The target is a thioredoxin-dependent peroxiredoxin from Pelagibacterium, a member of a family of enzymes that reduce peroxides.

Target sequence: MTKLIPGTPAPDFELPTDSGAPFKLSDHKGKSVLLYFYPQADTPACTNQNLDFTRLAEDFERANTILVGISPDSVEKLAKFRAKYDLSPILIADPDRVAIEAYGAWGEKKNYGKTYTGLIRTTVLVDAEGNIAQVWPNIRAKGHADRIITAVG

The site includes a loop and helix running from Pro39 to Asn48, a hairpin from Asn111 to Tyr116 with Tyr112 in its turn, and the basic residues Arg121, Arg140 and Lys142. The binder is a 93-residue miniprotein.

Starting sequence: GLTDELYDFFIRVHEEFEKKYGLEGKFQLIREPDPVQVYFAYYDDNGFSFEIDDPVPFFAEEIADEDILRRDLKIMFDLLLADIRREMREYYQ

Predicted complex (target, then binder):
């Protein structure tokens, strides 16, 4: 399991957004980047999490922080997801789990007595220099965006 | 794999637990080839709500062993009730 260490360079990646245009993490130095990893577009908890970040978009902009959601969904599925809910964050398609695994967001999950392997809801703040500032592993979707804006704002 | 017979059996045992725990109508069961994905959402008339983040999977080999199925359902239902009670206490305080 990859361990993220605050103060060290964030793992770089280049992956398509829901429009197909590439997003490369290292291109965004000068602003903070909030990476939030979630299991699957258009499921109740993931939808609510993305809606919460959308609702708070102006607050994150005032905090000089770019919102970037990452999931194993395809470009096409994410495009439909954005359109259906009018989402504002950058949405990255990671079907091969390149960024997901580099950020340790894939592993053993425990869910009401069940143990299985899957995406672990993880949020990482990358500072303006491209270093890991903070990691929130294994979070609950409800209320998460509001807790994050308090921490970054 | 998950046969119609196993799925029907899962439904019957799951409904038994729903009735025992007083949680009828709070579950949505999605049948996939394997597993069955169990979603849960609880709402009351006073604005309280509780919803699990991720569905709980029940695989065919687990469903086919009644003792294992009942053990796993008991664990899930006990933990769901504990979470609901804790969040209700926070909401109504």
């Amino acid at each position: 399991m990859t361990k993220l260490i605050p103060g060290t360079p964030a793992p770089d990646f280049e992956l398509p957004t829901d429009s197909g245009a590439p997003f490369k993490l290292s291109d965004h130095k000068g602003k903070s980047v909030l990476l939030y990893f979630y299991p699957q577009a258009d499921t109740p908890a993931c939808t609510n999490q993305n809606l919460d970040f959308t609702r708070l978009a102006e607050d994150f902009e005032r905090a000089n922080t770019i919102l970037v959601g990452i999931s194993p969904d395809s470009v096409e599925k994410l495009a439909k997801f954005r359109a259906k809910y009018d989402l504002s964050p950058i949405l990255i398609a990671d079907p091969d789990r390149v960024a997901i695994e580099a950020y340790g967001a894939w592993g053993e999950k425990k869910n009401y007595g069940k143990t299985y392997t899957g995406l672990i809801r993880t949020t990482v703040l990358v500072d303006a220099e491209g270093n890991i500032a903070q990691v929130w592993p294994n979070i609950r979707a409800k209320g998460h965006a509001d807790r994050i804006i308090t921490a970054v704002g | 794999g998950l046969t119609d017979e196993l799925y029907d059996f899962f439904i019957r045992v799951h409904e038994e637990f729903e009735k025992k725990y007083g949680l009828e109508g709070k579950f949505q069961l999605i049948r996939e080839p394997d597993p069955v994905q169990v979603y849960f959402a609880y709402y009351d008339d006073n604005g309280f709500s509780f919803e699990i983040d991720d569905p709980v999977p029940f695989f065919a080999e687990e469903i086919a062993d009644e003792d294992i199925l009942r053990r796993d359902l008991k664990i899930m239902f006990d933990l769901l009730l504990a979470d609901i009670r804790r969040e209700m206490r926070e909401y109504y305080q």

All structures and outcomes here are computed, and none has been tested by experiment. Each variant is built on and compared with the reference, the best design so far. Mutated residues belong to the binder, and the residues they touch belong to the target.

The first variant has leucine in place of Phe58, which rests against Lys114, and valine in place of Ile75, which grazes Tyr112 and Gly113. With these included, the binder is predicted to track the reference closely, so neither is kept. Leu58 only brushes Lys114, and Val75 remains peripheral. A little less bulk here seems tolerable.

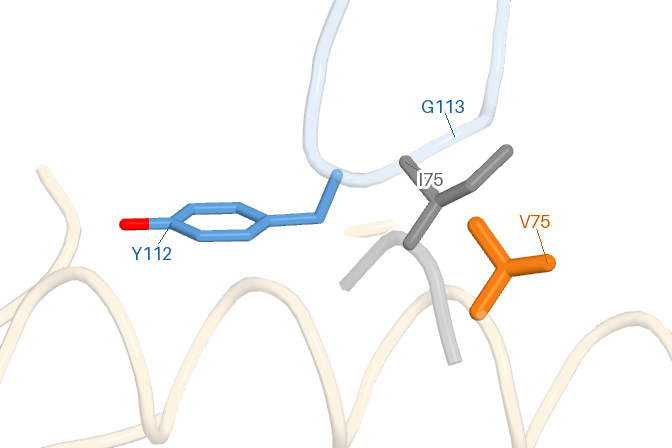
Valine in place of Ile75 near Tyr112 and Gly113, with the old side chain gray, the new one orange and target residues blue. These views use one predicted model apiece and draw its polar contacts as dashes; only those that persist from model to model count as bonds in the text.

Next comes tryptophan in place of Pro55, a loop residue whose backbone hydrogen-bonds to Asn111. This likely leaves complex formation unaffected, and proline stays. Trp55 keeps that bond, adds a backbone bond to Tyr116 and lies against that tyrosine. The loss of a salt bridge between binder Asp54 and target Arg121 may offset the gain.

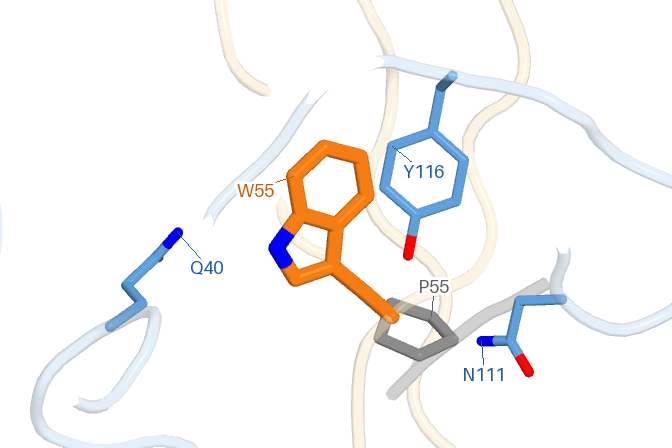
Tryptophan in place of Pro55, with Gln40, Asn111 and Tyr116.

Another variant combines tyrosine in place of Ser49, whose backbone bonds to Lys142, with isoleucine in place of Leu80, a helix residue touching Tyr112. With both, the modelled binder holds the target more firmly and becomes the reference. Tyr49 adds packing against Lys142, Ile80 still meets Tyr112, and binder Glu87 gains a salt bridge to Lys142. This comparison alone cannot apportion the credit.

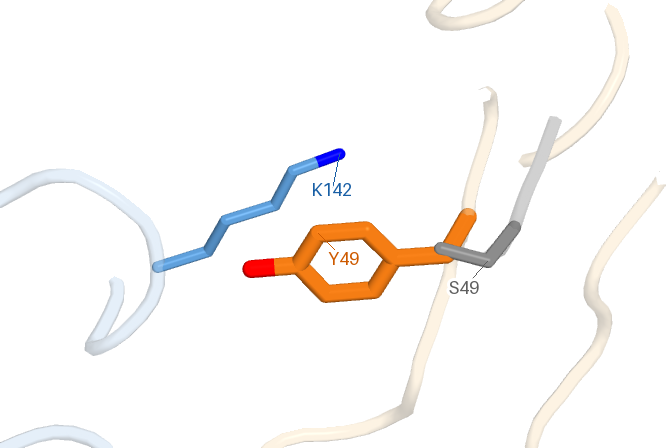
Tyrosine in place of Ser49, beside Lys142.

Serine in place of Tyr49 then removes the ring lying against Lys142. The serine form is predicted to grip more tightly and takes over as the reference. Its hydroxyl hydrogen-bonds to Lys142 alongside the backbone bond. This design differs from the start only at position 80, so isoleucine accounts for the net gain, perhaps because its branching fits better against Tyr112.

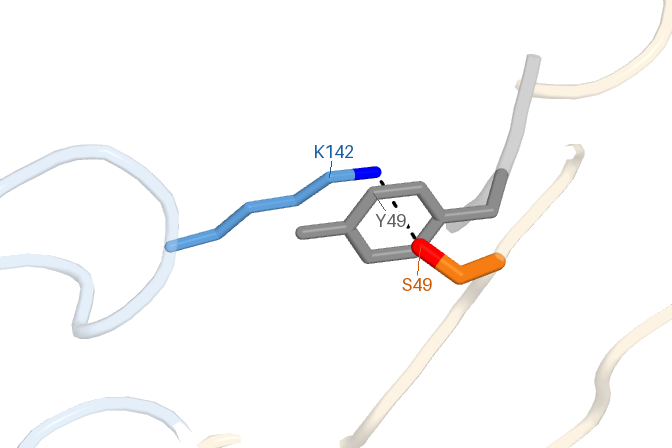
Serine in place of Tyr49, beside Lys142.

Methionine in place of Gln28 is paired with aspartate in place of Glu51. The glutamine bonds to the Asp42 backbone and touches Thr43, while the glutamate lies over Pro44 and Ala45 and bonds to Asn48. With these included, the binder is expected to underperform the reference, which stands. Met28 keeps only the Thr43 contact. The shorter Asp51 gains a backbone bond to Arg140 but loses Pro44 and Asn48. Either lost hydrogen bond could matter.

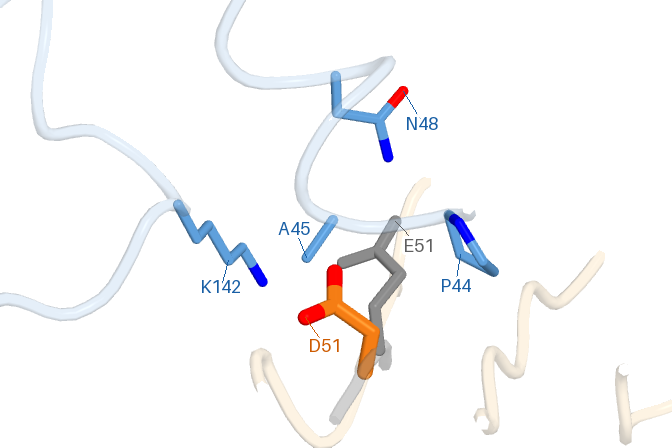
Aspartate in place of Glu51, with Pro44, Ala45, Asn48 and Lys142.

The next variant has aspartate in place of Ile30, which touches Gln40, and phenylalanine in place of Tyr39, which bonds to Gln40 and covers it, Thr43 and Pro44. The pair likely leaves complex formation unaffected and is set aside. Phe39 preserves the packing without the hydroxyl, while Asp30 supplies a hydrogen bond to Gln40, so one change may compensate for the other.

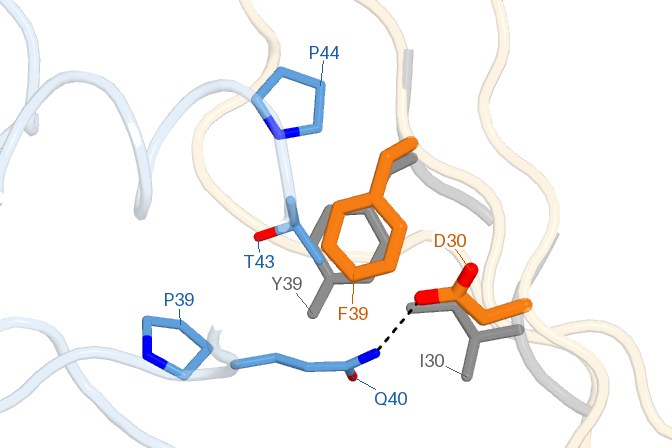
Phenylalanine in place of Tyr39 and aspartate in place of Ile30, with Pro39, Gln40, Thr43 and Pro44.

At the hairpin, methionine goes in place of Val56, which contacts Tyr112, and tyrosine in place of Asp72, which contacts Lys114. With these, the modelled binder holds the target far less firmly, and both are dropped. Tyr72 still meets Lys114, and Met56 spreads across Asn111, Tyr112, Lys114 and Tyr116. However, binder residues 54 and 55 lose their backbone bonds to Asn111, and binder Asp53 loses its salt bridge to Arg121. The added bulk may displace that loop.

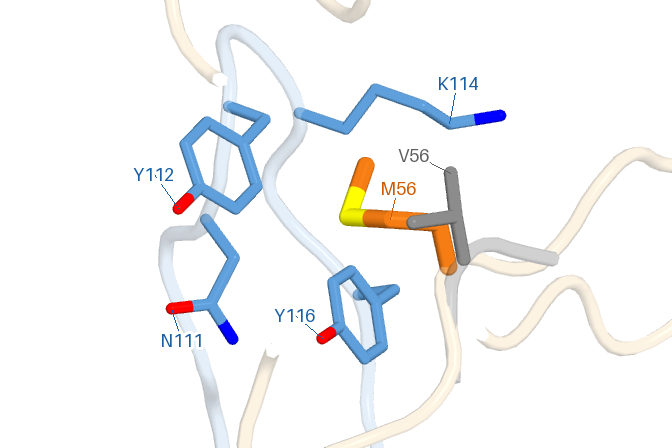
Methionine in place of Val56, with Asn111, Tyr112, Lys114 and Tyr116.

Phenylalanine in place of Ile80 changes another neighbor of Tyr112. This form is predicted to grip far less tightly, so isoleucine stays. Phe80 still touches Tyr112, but binder Gln28 and Ile30 lose their hold around target Gln40 to Thr43. Given that isoleucine also beats leucine, this position seems sensitive to shape, and a ring may tilt the whole binder.

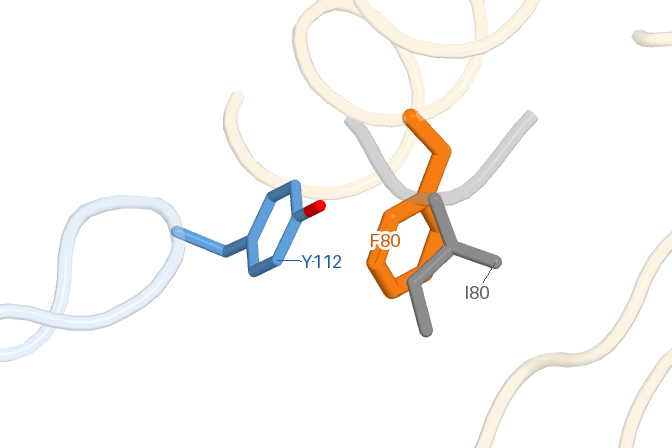
Phenylalanine in place of Ile80, beside Tyr112.

Serine in place of Ala41 adds a hydroxyl to a strand residue facing Pro44. With it included, the binder is expected to underperform the reference, and alanine remains. Ser41 touches Pro44 but gains no hydrogen bond to the target. Burying a polar group against a nonpolar ring probably carries a cost.

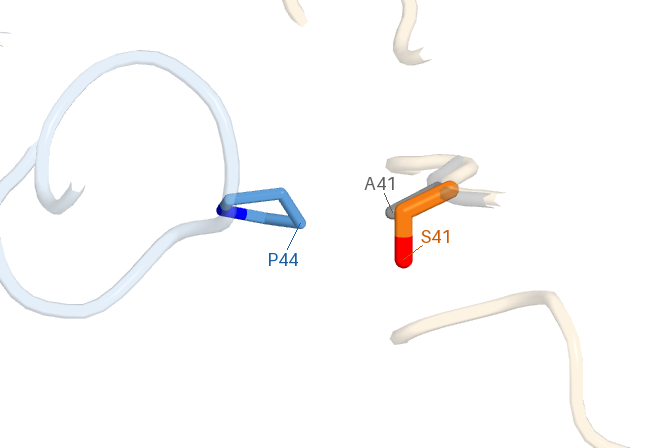
Serine in place of Ala41, beside Pro44.

Glycine now goes in place of both Gln28, the partner of Asp42 and Thr43, and Glu51, the partner of Pro44, Ala45 and Asn48. This likely disfavors complex formation strongly and is not carried forward. Neither glycine makes a lasting target contact, and binder Ile30 and Tyr39 stop packing against Gln40. Beyond removing contacts, glycines may loosen the strands they occupy.

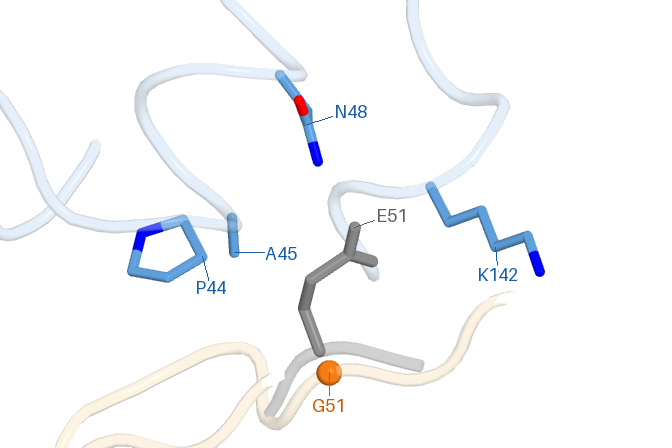
Glycine in place of Glu51, with Pro44, Ala45, Asn48 and Lys142.

Tryptophan in place of Tyr39, which covers Gln40, Thr43 and Pro44, comes with glycine in place of Asp54, which forms a salt bridge with Lys109 and a backbone bond with Asn111. With both, the modelled binder holds the target more firmly and becomes the reference. Trp39 leaves Gln40 but extends to Pro39 and Cys46. Gly54 gives up Lys109 and keeps Asn111, while binder Pro55 settles against Tyr116. The broader ring, the more flexible loop or both could be responsible.

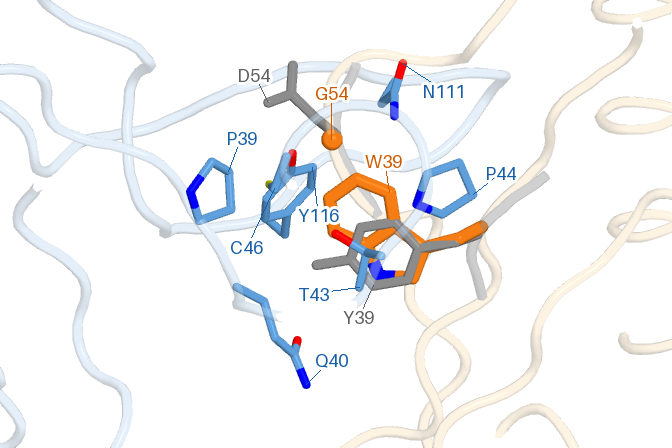
Tryptophan in place of Tyr39 and glycine in place of Asp54, with Pro39, Thr43, Pro44, Cys46, Asn111 and Tyr116.

The following variant has arginine in place of Gln28, which bonds to the Asp42 backbone, and threonine in place of Ile52, which touches Tyr112. This form is predicted to grip less tightly and is discarded. Arg28 adds a salt bridge to Asp42 and Thr52 still meets Tyr112, but binder Trp39 loses Pro39 and Cys46. The new charge pair may not repay that loss or the weaker hydrophobic character at position 52.

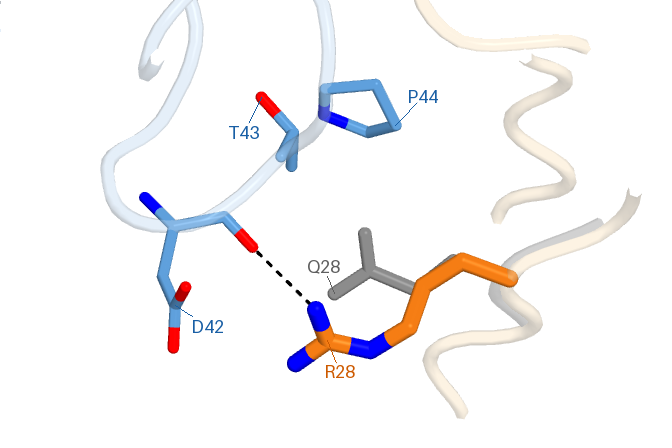
Arginine in place of Gln28, with Asp42, Thr43 and Pro44.

Methionine in place of Ile52, beside Tyr112, is then combined with aspartate in place of Gly54, whose backbone bonds to Asn111. With these included, the binder is expected to underperform the reference, which is retained. Met52 keeps the Tyr112 contact and Asp54 recovers the Lys109 salt bridge, yet binder Pro55 no longer rests on Tyr116 and binder Trp39 leaves Pro44. Either mutation might disturb how the loop sits.

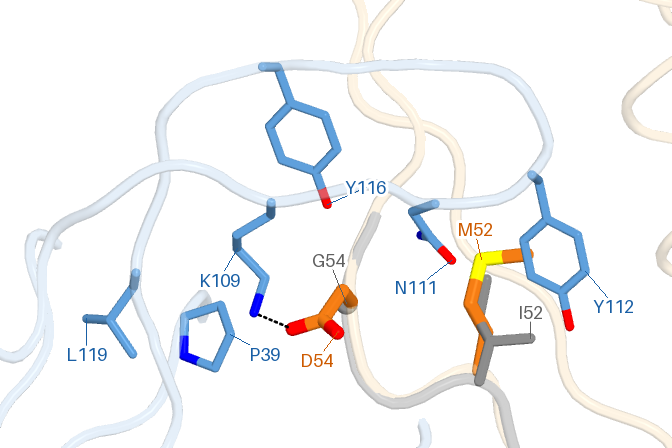
Aspartate in place of Gly54 and methionine in place of Ile52, with Lys109, Asn111, Tyr112 and Tyr116.

In the binder's third helix, phenylalanine goes in place of Met76 and tyrosine in place of Asp83. Both original residues touch Tyr112, and the aspartate also hydrogen-bonds to it. The pair likely disfavors complex formation and is not kept. Both rings reach Tyr112, but the hydrogen bond disappears, as does the bond from binder Gly54 to Asn111. Crowding and the missing polar partner are both plausible causes.

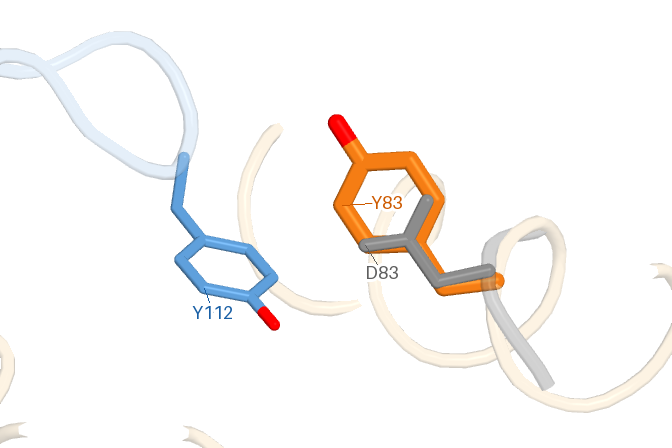
Tyrosine in place of Asp83, beside Tyr112.

Aspartate in place of Pro35, which has no persistent target contact, accompanies histidine in place of Gln37, which bonds to Gln40. With these, the modelled binder holds the target more firmly and becomes the reference. Asp35 stays clear of the target and His37 keeps the bond, so their own contacts do not explain the gain. The effect may be indirect, since binder Ile30 and Trp39 now engage Gln40 and binder Gln28 regains Thr43.

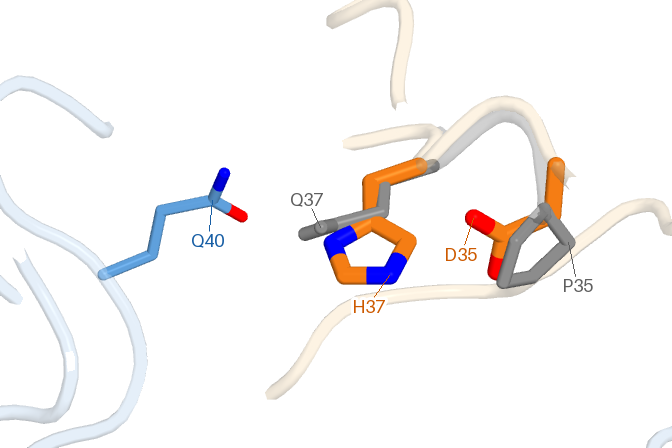
Histidine in place of Gln37 and aspartate in place of Pro35, with Gln40.

Lysine in place of Ile30, which touches Gln40, is tried with tryptophan in place of Val56, which sits against Tyr112 and Lys114. This form is predicted to grip far less tightly and is dropped. The model cannot place it reliably on the target, so there are no contacts to interpret. Crowding at position 56 would fit the earlier methionine result, though neither variant isolates that position.

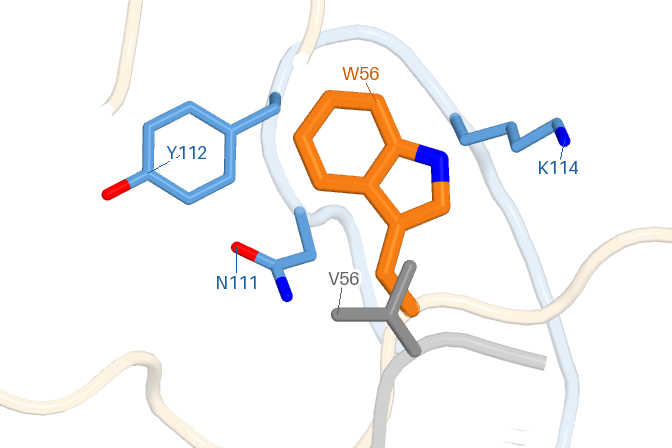
Tryptophan in place of Val56, with Asn111, Tyr112 and Lys114.

The best design overall carries Asp35, His37, Trp39, Gly54 and Ile80. It is predicted to bind far better than the start, with a confidently modelled interface.

Final sequence: GLTDELYDFFIRVHEEFEKKYGLEGKFQLIREPDDVHVWFAYYDDNGFSFEIDGPVPFFAEEIADEDILRRDLKIMFDLILADIRREMREYYQ

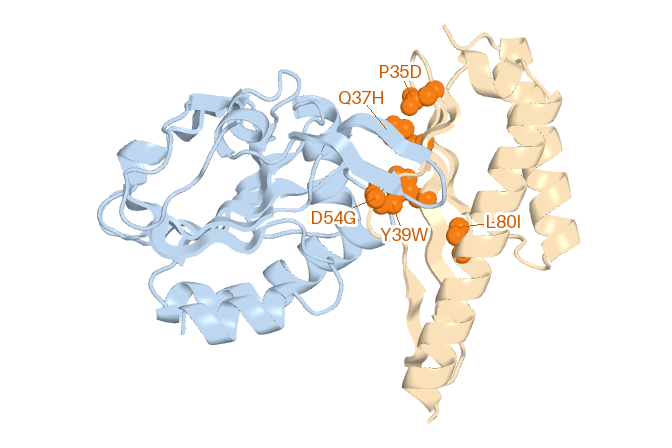
The final complex, with the target pale blue, the binder pale orange and side chains that differ from the start as orange spheres.

The predictions favor a binder that surrounds target Tyr112 with aliphatic side chains at positions 52, 56, 76, 79 and 80, especially isoleucine at 80, and offers it a hydrogen bond from Asp83. Over target Pro39 to Asn48, they favor an aromatic ring at binder position 39, a small nonpolar residue at 41, and hydrogen-bonding side chains such as Gln28, His37 and Glu51. Binder Gly54 and Pro55 hold target Asn111 through their backbone, and binder Ser49 bonds to Lys142. The binder's acidic residues meet the target's basic ones: Asp53 pairs with Arg121, Glu87 with Arg140, and Glu62 and Asp72 with Lys114.

The predictions argue against a ring at position 80 and a hydroxyl at 41. Less certainly, because the mutations come in pairs, they also disfavor added bulk at 56 or elsewhere around Tyr112, and stripping the side chains from 28 and 51. An extra salt bridge or wider contact appears to help little if it unsettles the rest of the interface.